# Side-chain substitutions in a minibinder against a MarR family regulator

The target was a MarR family transcriptional regulator from Bradyrhizobium.

Target sequence: MSKSASAGAQRDAAKQESEIGLGELENHLGYFLRRLQHWVFRDANAALAAVDLDVILYSILETIAANPGTTQIAVAGALGIERARMVALLDGLQDAGLIVRARSEQDRRAHALGLTPRGRIILKKANALVAAHEKRVARRLGVDNYRRALAALSQFETG

Starting binder sequence: NKELRKIYQIKFELFLKIFDIILADFKKYLKENDDDETIEKYLSLLSKTANYIEYYYEQIEKAA

Backbone model:
């Protein structure tokens, strides 16, 4: 009782033969990671547009929410964002009324970051949209592949 | 004015809790399910709840 499995394998093989060959890239994890990241970010940014955010701005708000009283230097480091760009992004978020900055008691040259009530409301909406986005990622990869990929990738340390 | 602001604050906090309950239920649903119509219903309900949160936040600001 393997005809449907055999037919599926035959269609996949025929489809593969009609596509552009990738040579050694078919064995390169980095190539596929870049393709996946491109799709994932495009889908996430499209979802977050409903609340006037993108993945970068969402990541900043979520990091602040998860780390009350954090500083812009700490957030920039955690997200790999260049310092001057982080300043501009935080200025924009503050101008939009989503964050506040206060002088840190431990370092008067640093500002402690927090979300405003509006920032918390926007982040709540964003988190719902991201939950649906993550389900679309899982659907595209298959649930088991999604789980294995997340488990493997989350083990990677950048340091 | 202070009394009205306290009432709006209570309602604001109430709808924040309602939102969190619905979101937790949505995330629980998503662990084992992916029906697009059901996902859209959750997102609509969360959006409507967020509108109440925003409304009461605005009333708090007006009463300040």
């Amino acid at each position: 009782m393997s005809k449907s499995a055999s037919a599926g394998a035959q269609r996949d093989a025929a489809k593969q033969e009609s596509e552009i060959g990738l040579g050694e890239l078919e064995n390169h994890l980095g190539y596929f990671l870049r393709r996946l990241q491109h799709w994932v970010f495009r889908d996430a940014n499209a979802a977050l547009a409903a609340v006037d955010l993108d993945v970068i701005l969402y990541s900043i708000l979520e990091t602040i929410a998860a780390n009350p009283g954090t500083t812009q230097i700490a957030v920039a480091g955690a997200l790999g964002i260049e310092r001057a760009r982080m300043v501009a992004l935080l200025d924009g978020l503050q101008d939009a009324g989503l964050i506040v900055r206060a002088r840190s008691e431990q370092d008067r040259r640093a500002h402690a970051l927090g979300l405003t009530p509006r920032g918390r409301i926007i982040l709540k909406k964003a988190n719902a949209l991201v939950a649906a986005h993550e389900k679309r990622v899982a659907r595209r990869l298959g649930v088991d592949n999604y789980r294995r990929a997340l488990a493997a990738l989350s083990q990677f340390e950048t340091g | 004015n202070k009394e009205l602001r306290k009432i709006y604050q209570i309602k604001f906090e109430l709808f924040l809790k309602i939102f969190d309950i619905i979101l937790a239920d949505f995330k629980k649903y998503l662990k084992e399910n992916d029906d697009d119509e059901t996902i859209e219903k959750y997102l609509s309900l969360l959006s409507k709840t967020a509108n109440y949160i925003e409304y009461y936040y605005e009333q708090i600001e007006k009463a300040a």

All structures and binding effects here are model predictions, so experiments might show something different.

## The two helices and their connecting loop

Predicted affinity following L43Q/A50S turned out much lower. In helix 2 of the binder, L43 had rested against target A128 and A50 against target K125, but the variant could not be placed reliably. Both substitutions made a nonpolar contact polar, which probably made the surface costlier to bury.

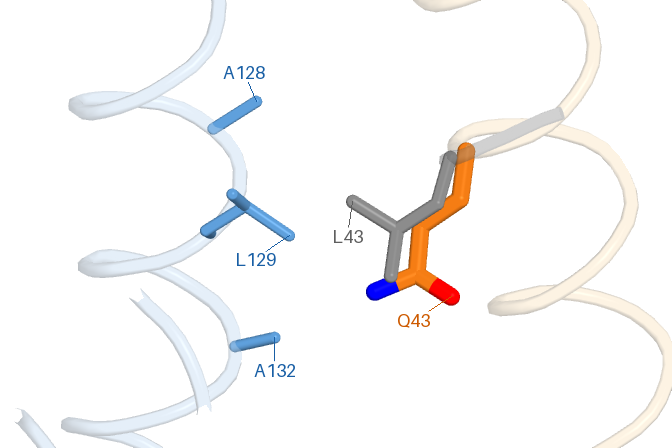
L43Q overlaid on the earlier pose near target A128, L129 and A132, with the old side chain gray, the new one orange and target residues blue. These views use one predicted model apiece and draw its polar contacts as dashes; only those that persist from model to model count as bonds in the text.

Here D20N kept predicted binding about steady. Binder D20, in helix 1, had formed a salt bridge with target K124, whereas neutral N20 made no lasting contact and the pose changed. The bridge seemed dispensable, but without a gain the starting binder remained the parent sequence.

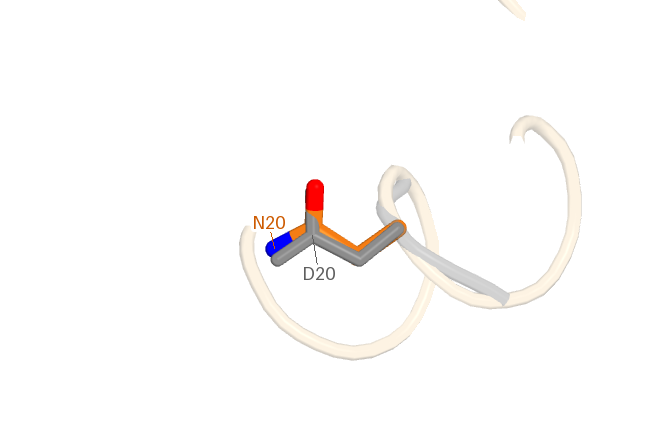
D20N with the old binder overlaid on the new pose and no target residue close enough to draw.

The next design modeled D34S/E54W, which appeared to impair binding severely. Binder D34, in the loop, had touched target K135 and held target R139 through a salt bridge and a backbone hydrogen bond. Binder E54, in helix 2, had lain against target I121 and paired with target K125. No dependable pose emerged, perhaps because two acids facing a basic surface were removed together.

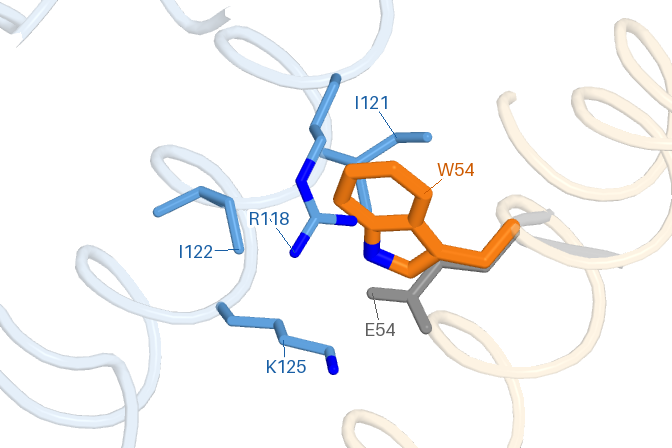
E54W overlaid on the earlier pose near target R118, I121, I122 and K125.

Within the binder, the F19K/L30F change greatly decreased predicted affinity. In helix 1, F19 had covered target K124, while L30 had met target A131 and K135 and hydrogen-bonded to the latter through the backbone. The variant's placement was uncertain. A lysine facing a lysine could have been repulsive, or the larger ring at position 30 could have fitted poorly.

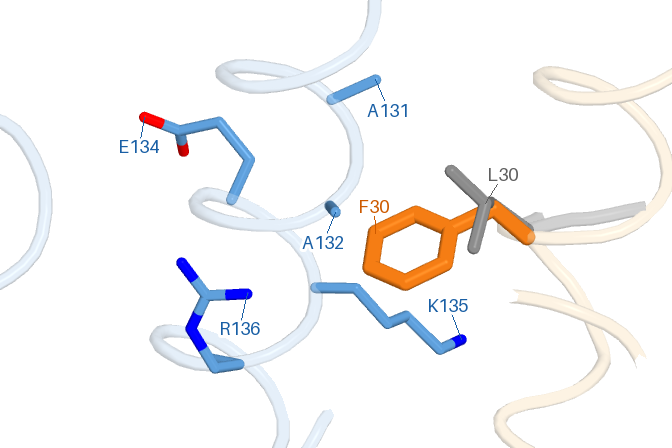
L30F overlaid on the earlier pose near target A131, A132, E134, K135 and R136.

## Helix 1 and the far end of helix 2

Computed affinity following L23Y/Y57L turned out much higher. Binder L23 had touched only target A128, and Y23 reached target N127 too. In helix 2, Y57 had touched only target P117, while L57 also met target R118 and I121. Binder F26 additionally settled against target A128. The pair apparently let the surfaces fit more closely, though neither substitution could be credited alone. This design became the parent sequence.

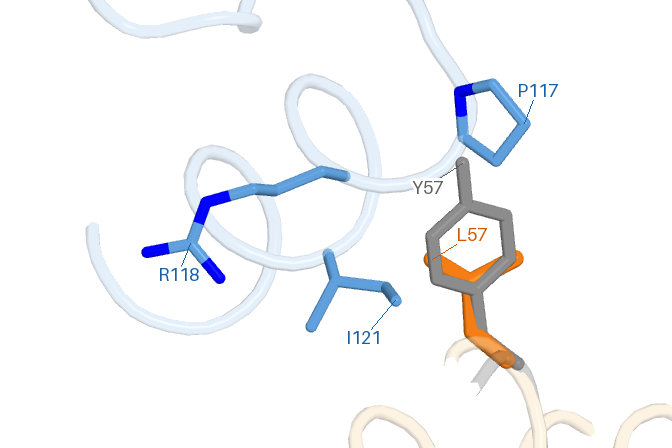
Y57L beside target P117, R118 and I121.

Here L16I/Y23W left predicted binding about the same. Binder W23 kept the tyrosine's contacts with target N127 and A128 and added target A131, but I16 only grazed target K124, against which L16 had rested. A gain and a loss may have canceled, or both may have mattered little. The parent sequence was kept.

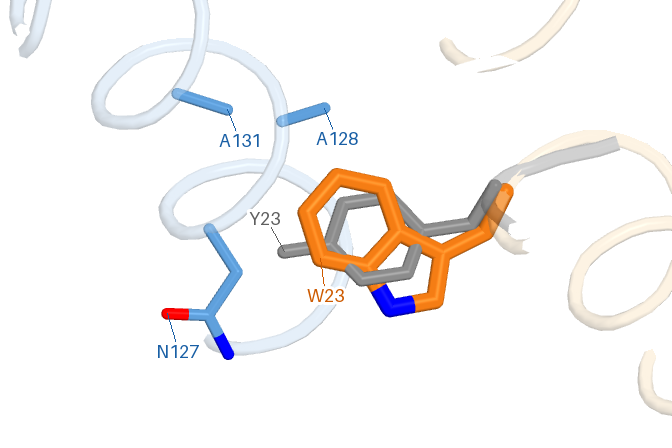
Y23W beside target N127, A128 and A131.

Modeling K11M/K31E appeared to leave binding essentially unaffected, and neither substitution was retained. Binder position 11 made no persistent contact as lysine or methionine, and position 31 only brushed target K135 with either charge. These helix 1 sites were probably too peripheral for even a charge reversal to matter.

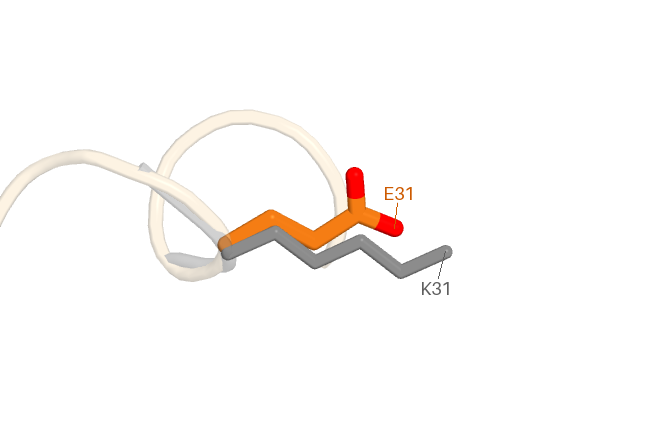
K31E, with no target residue near enough to draw.

The binder's L30W/E54N change decreased its expected affinity. W30 still touched target K135, but traded target A131 for A138 and made its backbone hydrogen bond to target R147 instead. N54 hydrogen-bonded to target R118, giving up the glutamate's contacts with target I121 and K125. The pose shifted: binder F12, E13 and F26 found target P117, R120 and A131, respectively, while binder Y23 and F26 left target A128 and binder D34 stopped resting on target K135. The new contacts apparently did not repay those lost.

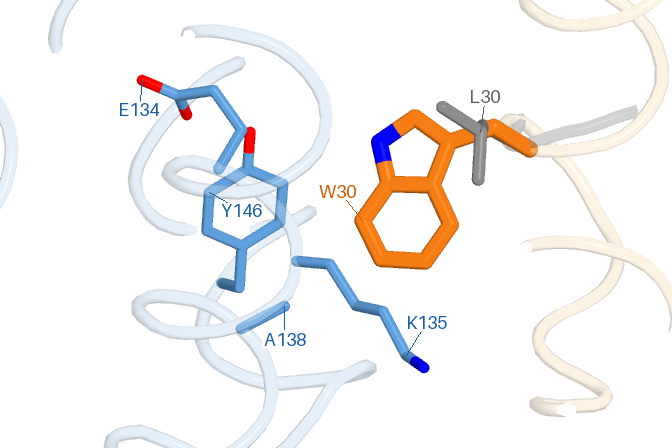
L30W near target E134, K135, A138 and Y146, with the old binder overlaid on the new pose.

Predicted affinity following F19L turned out lower. Binder L19 still touched target K124, but binder L16 lost that same partner, binder E54 lost its salt bridge to target K125, and binder L57 left target I121. This single substitution suggested that the phenylalanine ring helped seat both helices.

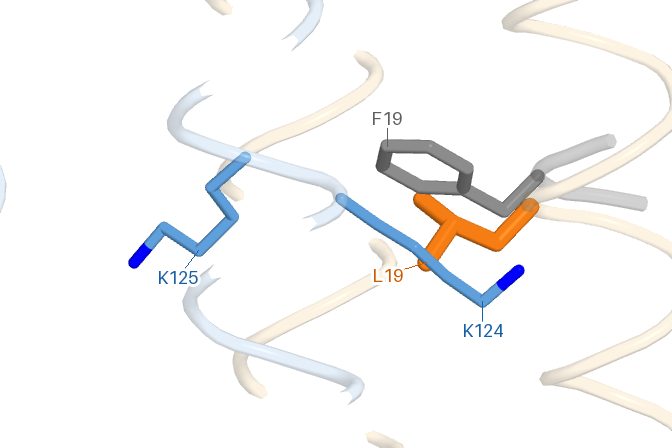
F19L beside target K124 and K125.

## Helix 2 along target R118 to L129

Here E54R sharply lowered predicted binding. Binder E54 had lain against target I121 and paired with target K125, and with arginine there no trustworthy pose was found. Placing a positive charge near target K125 and R118 probably turned attraction into repulsion.

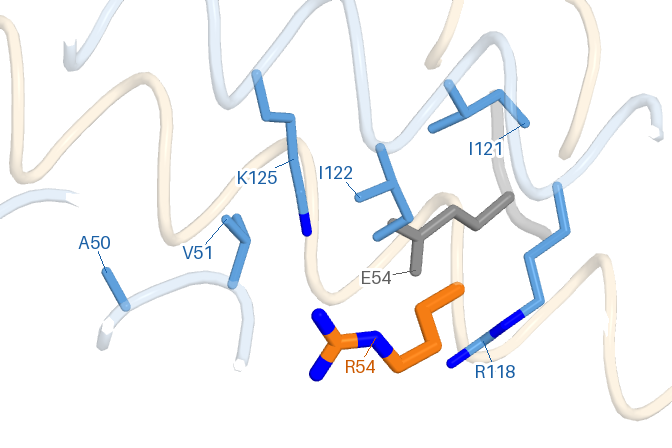
E54R with target R118, I121, I122 and K125 among the surrounding residues.

The next substitution modeled was I53M, and it appeared to enhance binding. Both side chains at this binder position lay against target I121, so the contacts did not explain the gain. Flexible, unbranched methionine may simply have fitted better. M53 joined the parent sequence.

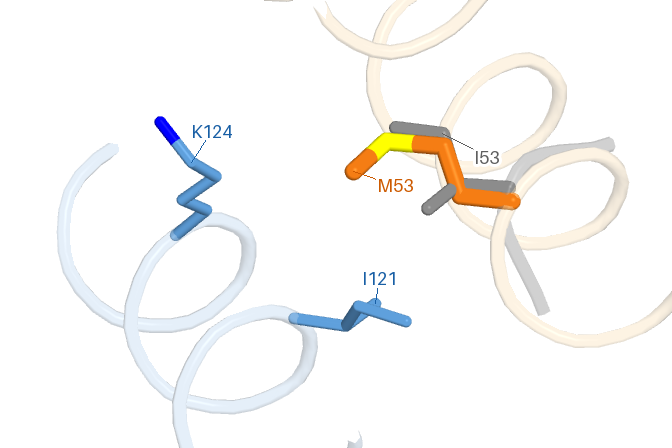
I53M beside target I121 and K124.

Within the binder, F19W/L46F greatly decreased computed affinity. W19 reached target K125 as well as K124, and F46 pressed against target A128, which L46 had only skimmed. However, binder F26 moved from target A128 to A131, and binder L43 lost both target A128 and L129. The larger rings seemed to displace existing packing.

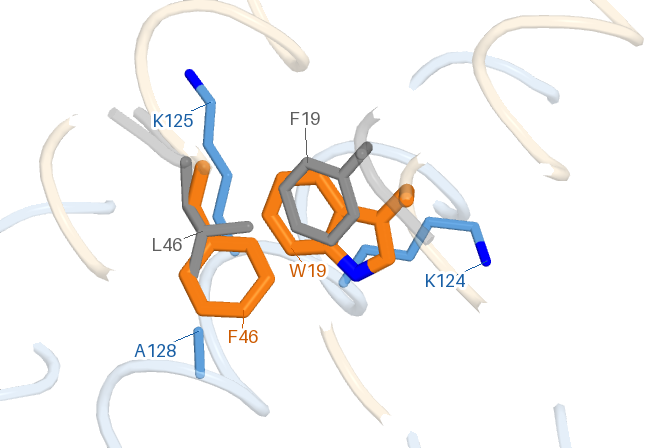
F19W/L46F near target K124, K125 and A128.

Expected affinity following L43K/L57K turned out far lower. Binder L43 had covered target A128 and L129, and binder L57 had covered target P117, R118 and I121. The variant had no reliable pose, plausibly because the lysines brought charge into nonpolar contacts on an already positive surface.

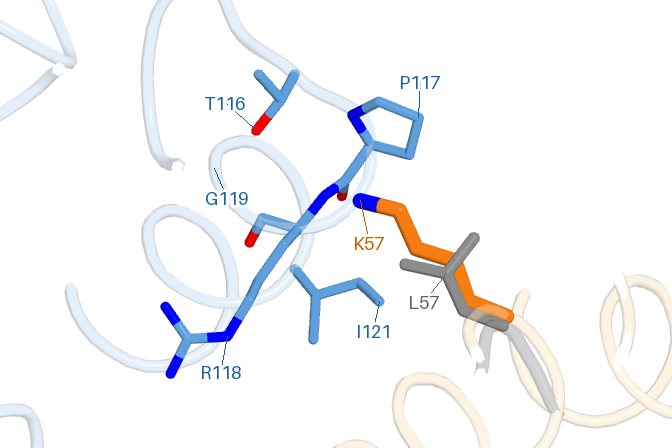
L57K overlaid on the earlier pose near target P117, R118 and I121.

Here I21S/S47F raised predicted binding. Binder position 21, in helix 1, made no stable contact before or after. In helix 2, S47 had scarcely reached target K125, whereas F47 nestled against target V51, K125 and L129. Filling this largely nonpolar patch was the likelier cause, although it was not tested alone. Both substitutions entered the parent sequence.

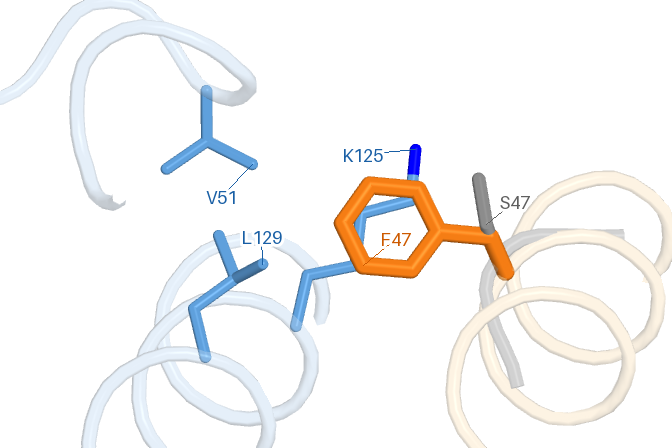
S47F beside target V51, K125 and L129.

Modeling E54K appeared to impair binding greatly. Binder K54 lost the glutamate's contact with target I121 and its salt bridge to target K125, and sat close to the positive charge of target R118. Binder L57 also lost target R118. Together with E54R, this pointed to charge repulsion at the site.

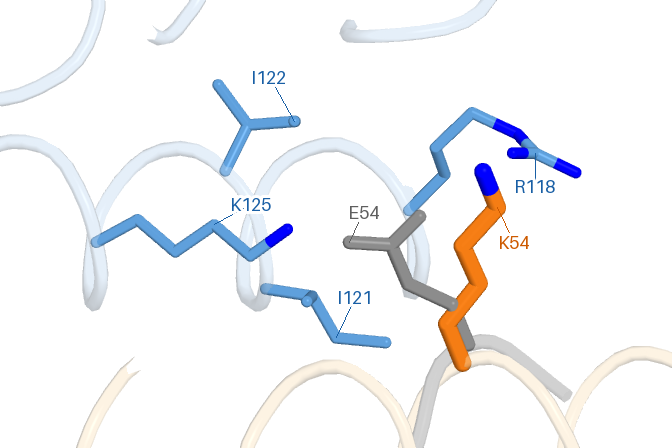
E54K near target R118, I121, I122 and K125.

## Around the loop and along helix 2

The binder's L30A/D36F change decreased its predicted affinity. A30 kept its contact and backbone hydrogen bond with target K135 but no longer reached target A131. F36, early in helix 2, replaced a salt bridge to target R139 with packing against target K135, R136 and R139. Binder F26 gained target A131 and binder I39 gained target K135, while binder L43 lost target L129. The added packing seemed a poor exchange for the charge pair and leucine contacts.

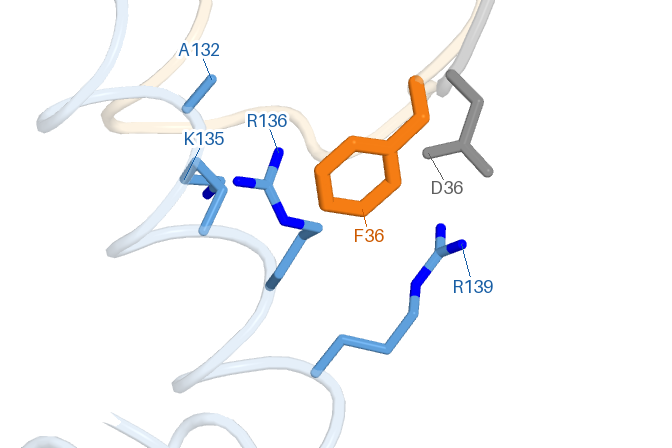
D36F beside target A132, K135, R136 and R139.

Computed affinity following L45A/K48A turned out about unchanged. Neither binder position engaged the target consistently before or after, which probably explained why shortening them was tolerated. The parent sequence stayed as it was.

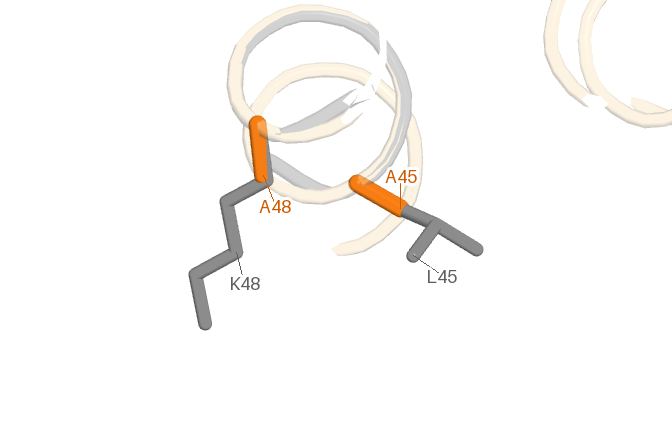
L45A/K48A, with no target residue close enough to show.

Here D34P/E54L lowered predicted binding. Binder P34 still touched target K135 but lost the salt bridge and backbone hydrogen bond to target R139. Binder L54 lay against target R118 and I121 but could not form a salt bridge with target K125. Although binder F47 gained target A50, nonpolar contact again seemed unable to replace the acids.

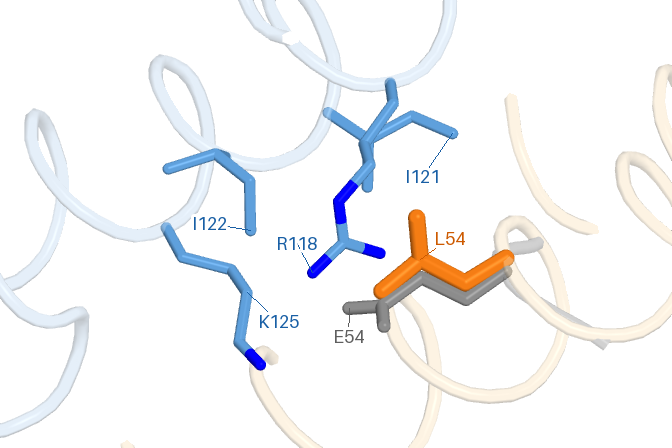
E54L near target R118, I121, I122 and K125.

The design modeled next, L43A/E58S, appeared to impair binding severely. Binder A43 no longer reached target A128 or L129, and S58 lost the glutamate's faint contact with target R118. Binder M53 gained target K124. Losing the leucine was the likelier cause, since every design replacing it fared much worse, though each also carried another substitution.

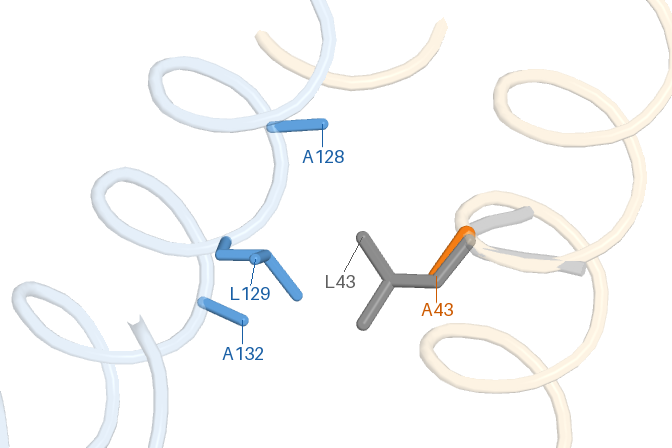
L43A near target A128, L129 and A132.

## What the target favors

The best design carried I21S/L23Y/S47F/I53M/Y57L. It was predicted to bind far better than the starting binder, with a confidently modeled interface.

Final binder sequence: NKELRKIYQIKFELFLKIFDSIYADFKKYLKENDDDETIEKYLSLLFKTANYMEYYLEQIEKAA

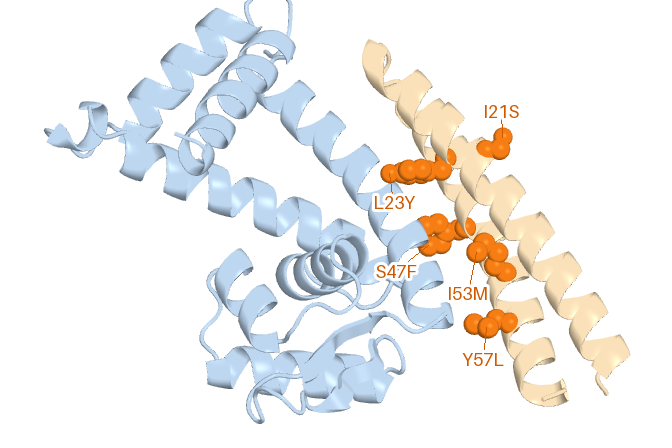
The final complex, with the target pale blue, the binder pale orange and side chains that differ from the start shown as orange spheres.

The predictions favored a well-fitted nonpolar face along the target's helical stretch from P117 to K135. On binder helix 1, that meant phenylalanine at 19 against target K124, an aromatic residue at 23 over target N127 and A128, and F26 and L30 toward target A128, A131 and K135. On helix 2, it meant leucine at 43 and phenylalanine at 47 around target L129, methionine at 53 on target I121, and leucine at 57 by target P117 and R118.

They also favored acids facing the target's basic residues, most clearly binder E54 opposite target K125. Binder D34 and D36 opposite target R139 seemed worth keeping, although they were only changed alongside other residues. The salt bridge from binder D20 appeared optional, and binder positions 11, 31, 45 and 48 tolerated the substitutions tried.

The predictions argued against positive charge at binder position 54 and, less directly, against polar or short side chains at 43, lysine at 19 or 57, and replacing L30. Extra bulk was associated with gains where it filled available space, as with F47, and with losses where it displaced established contacts.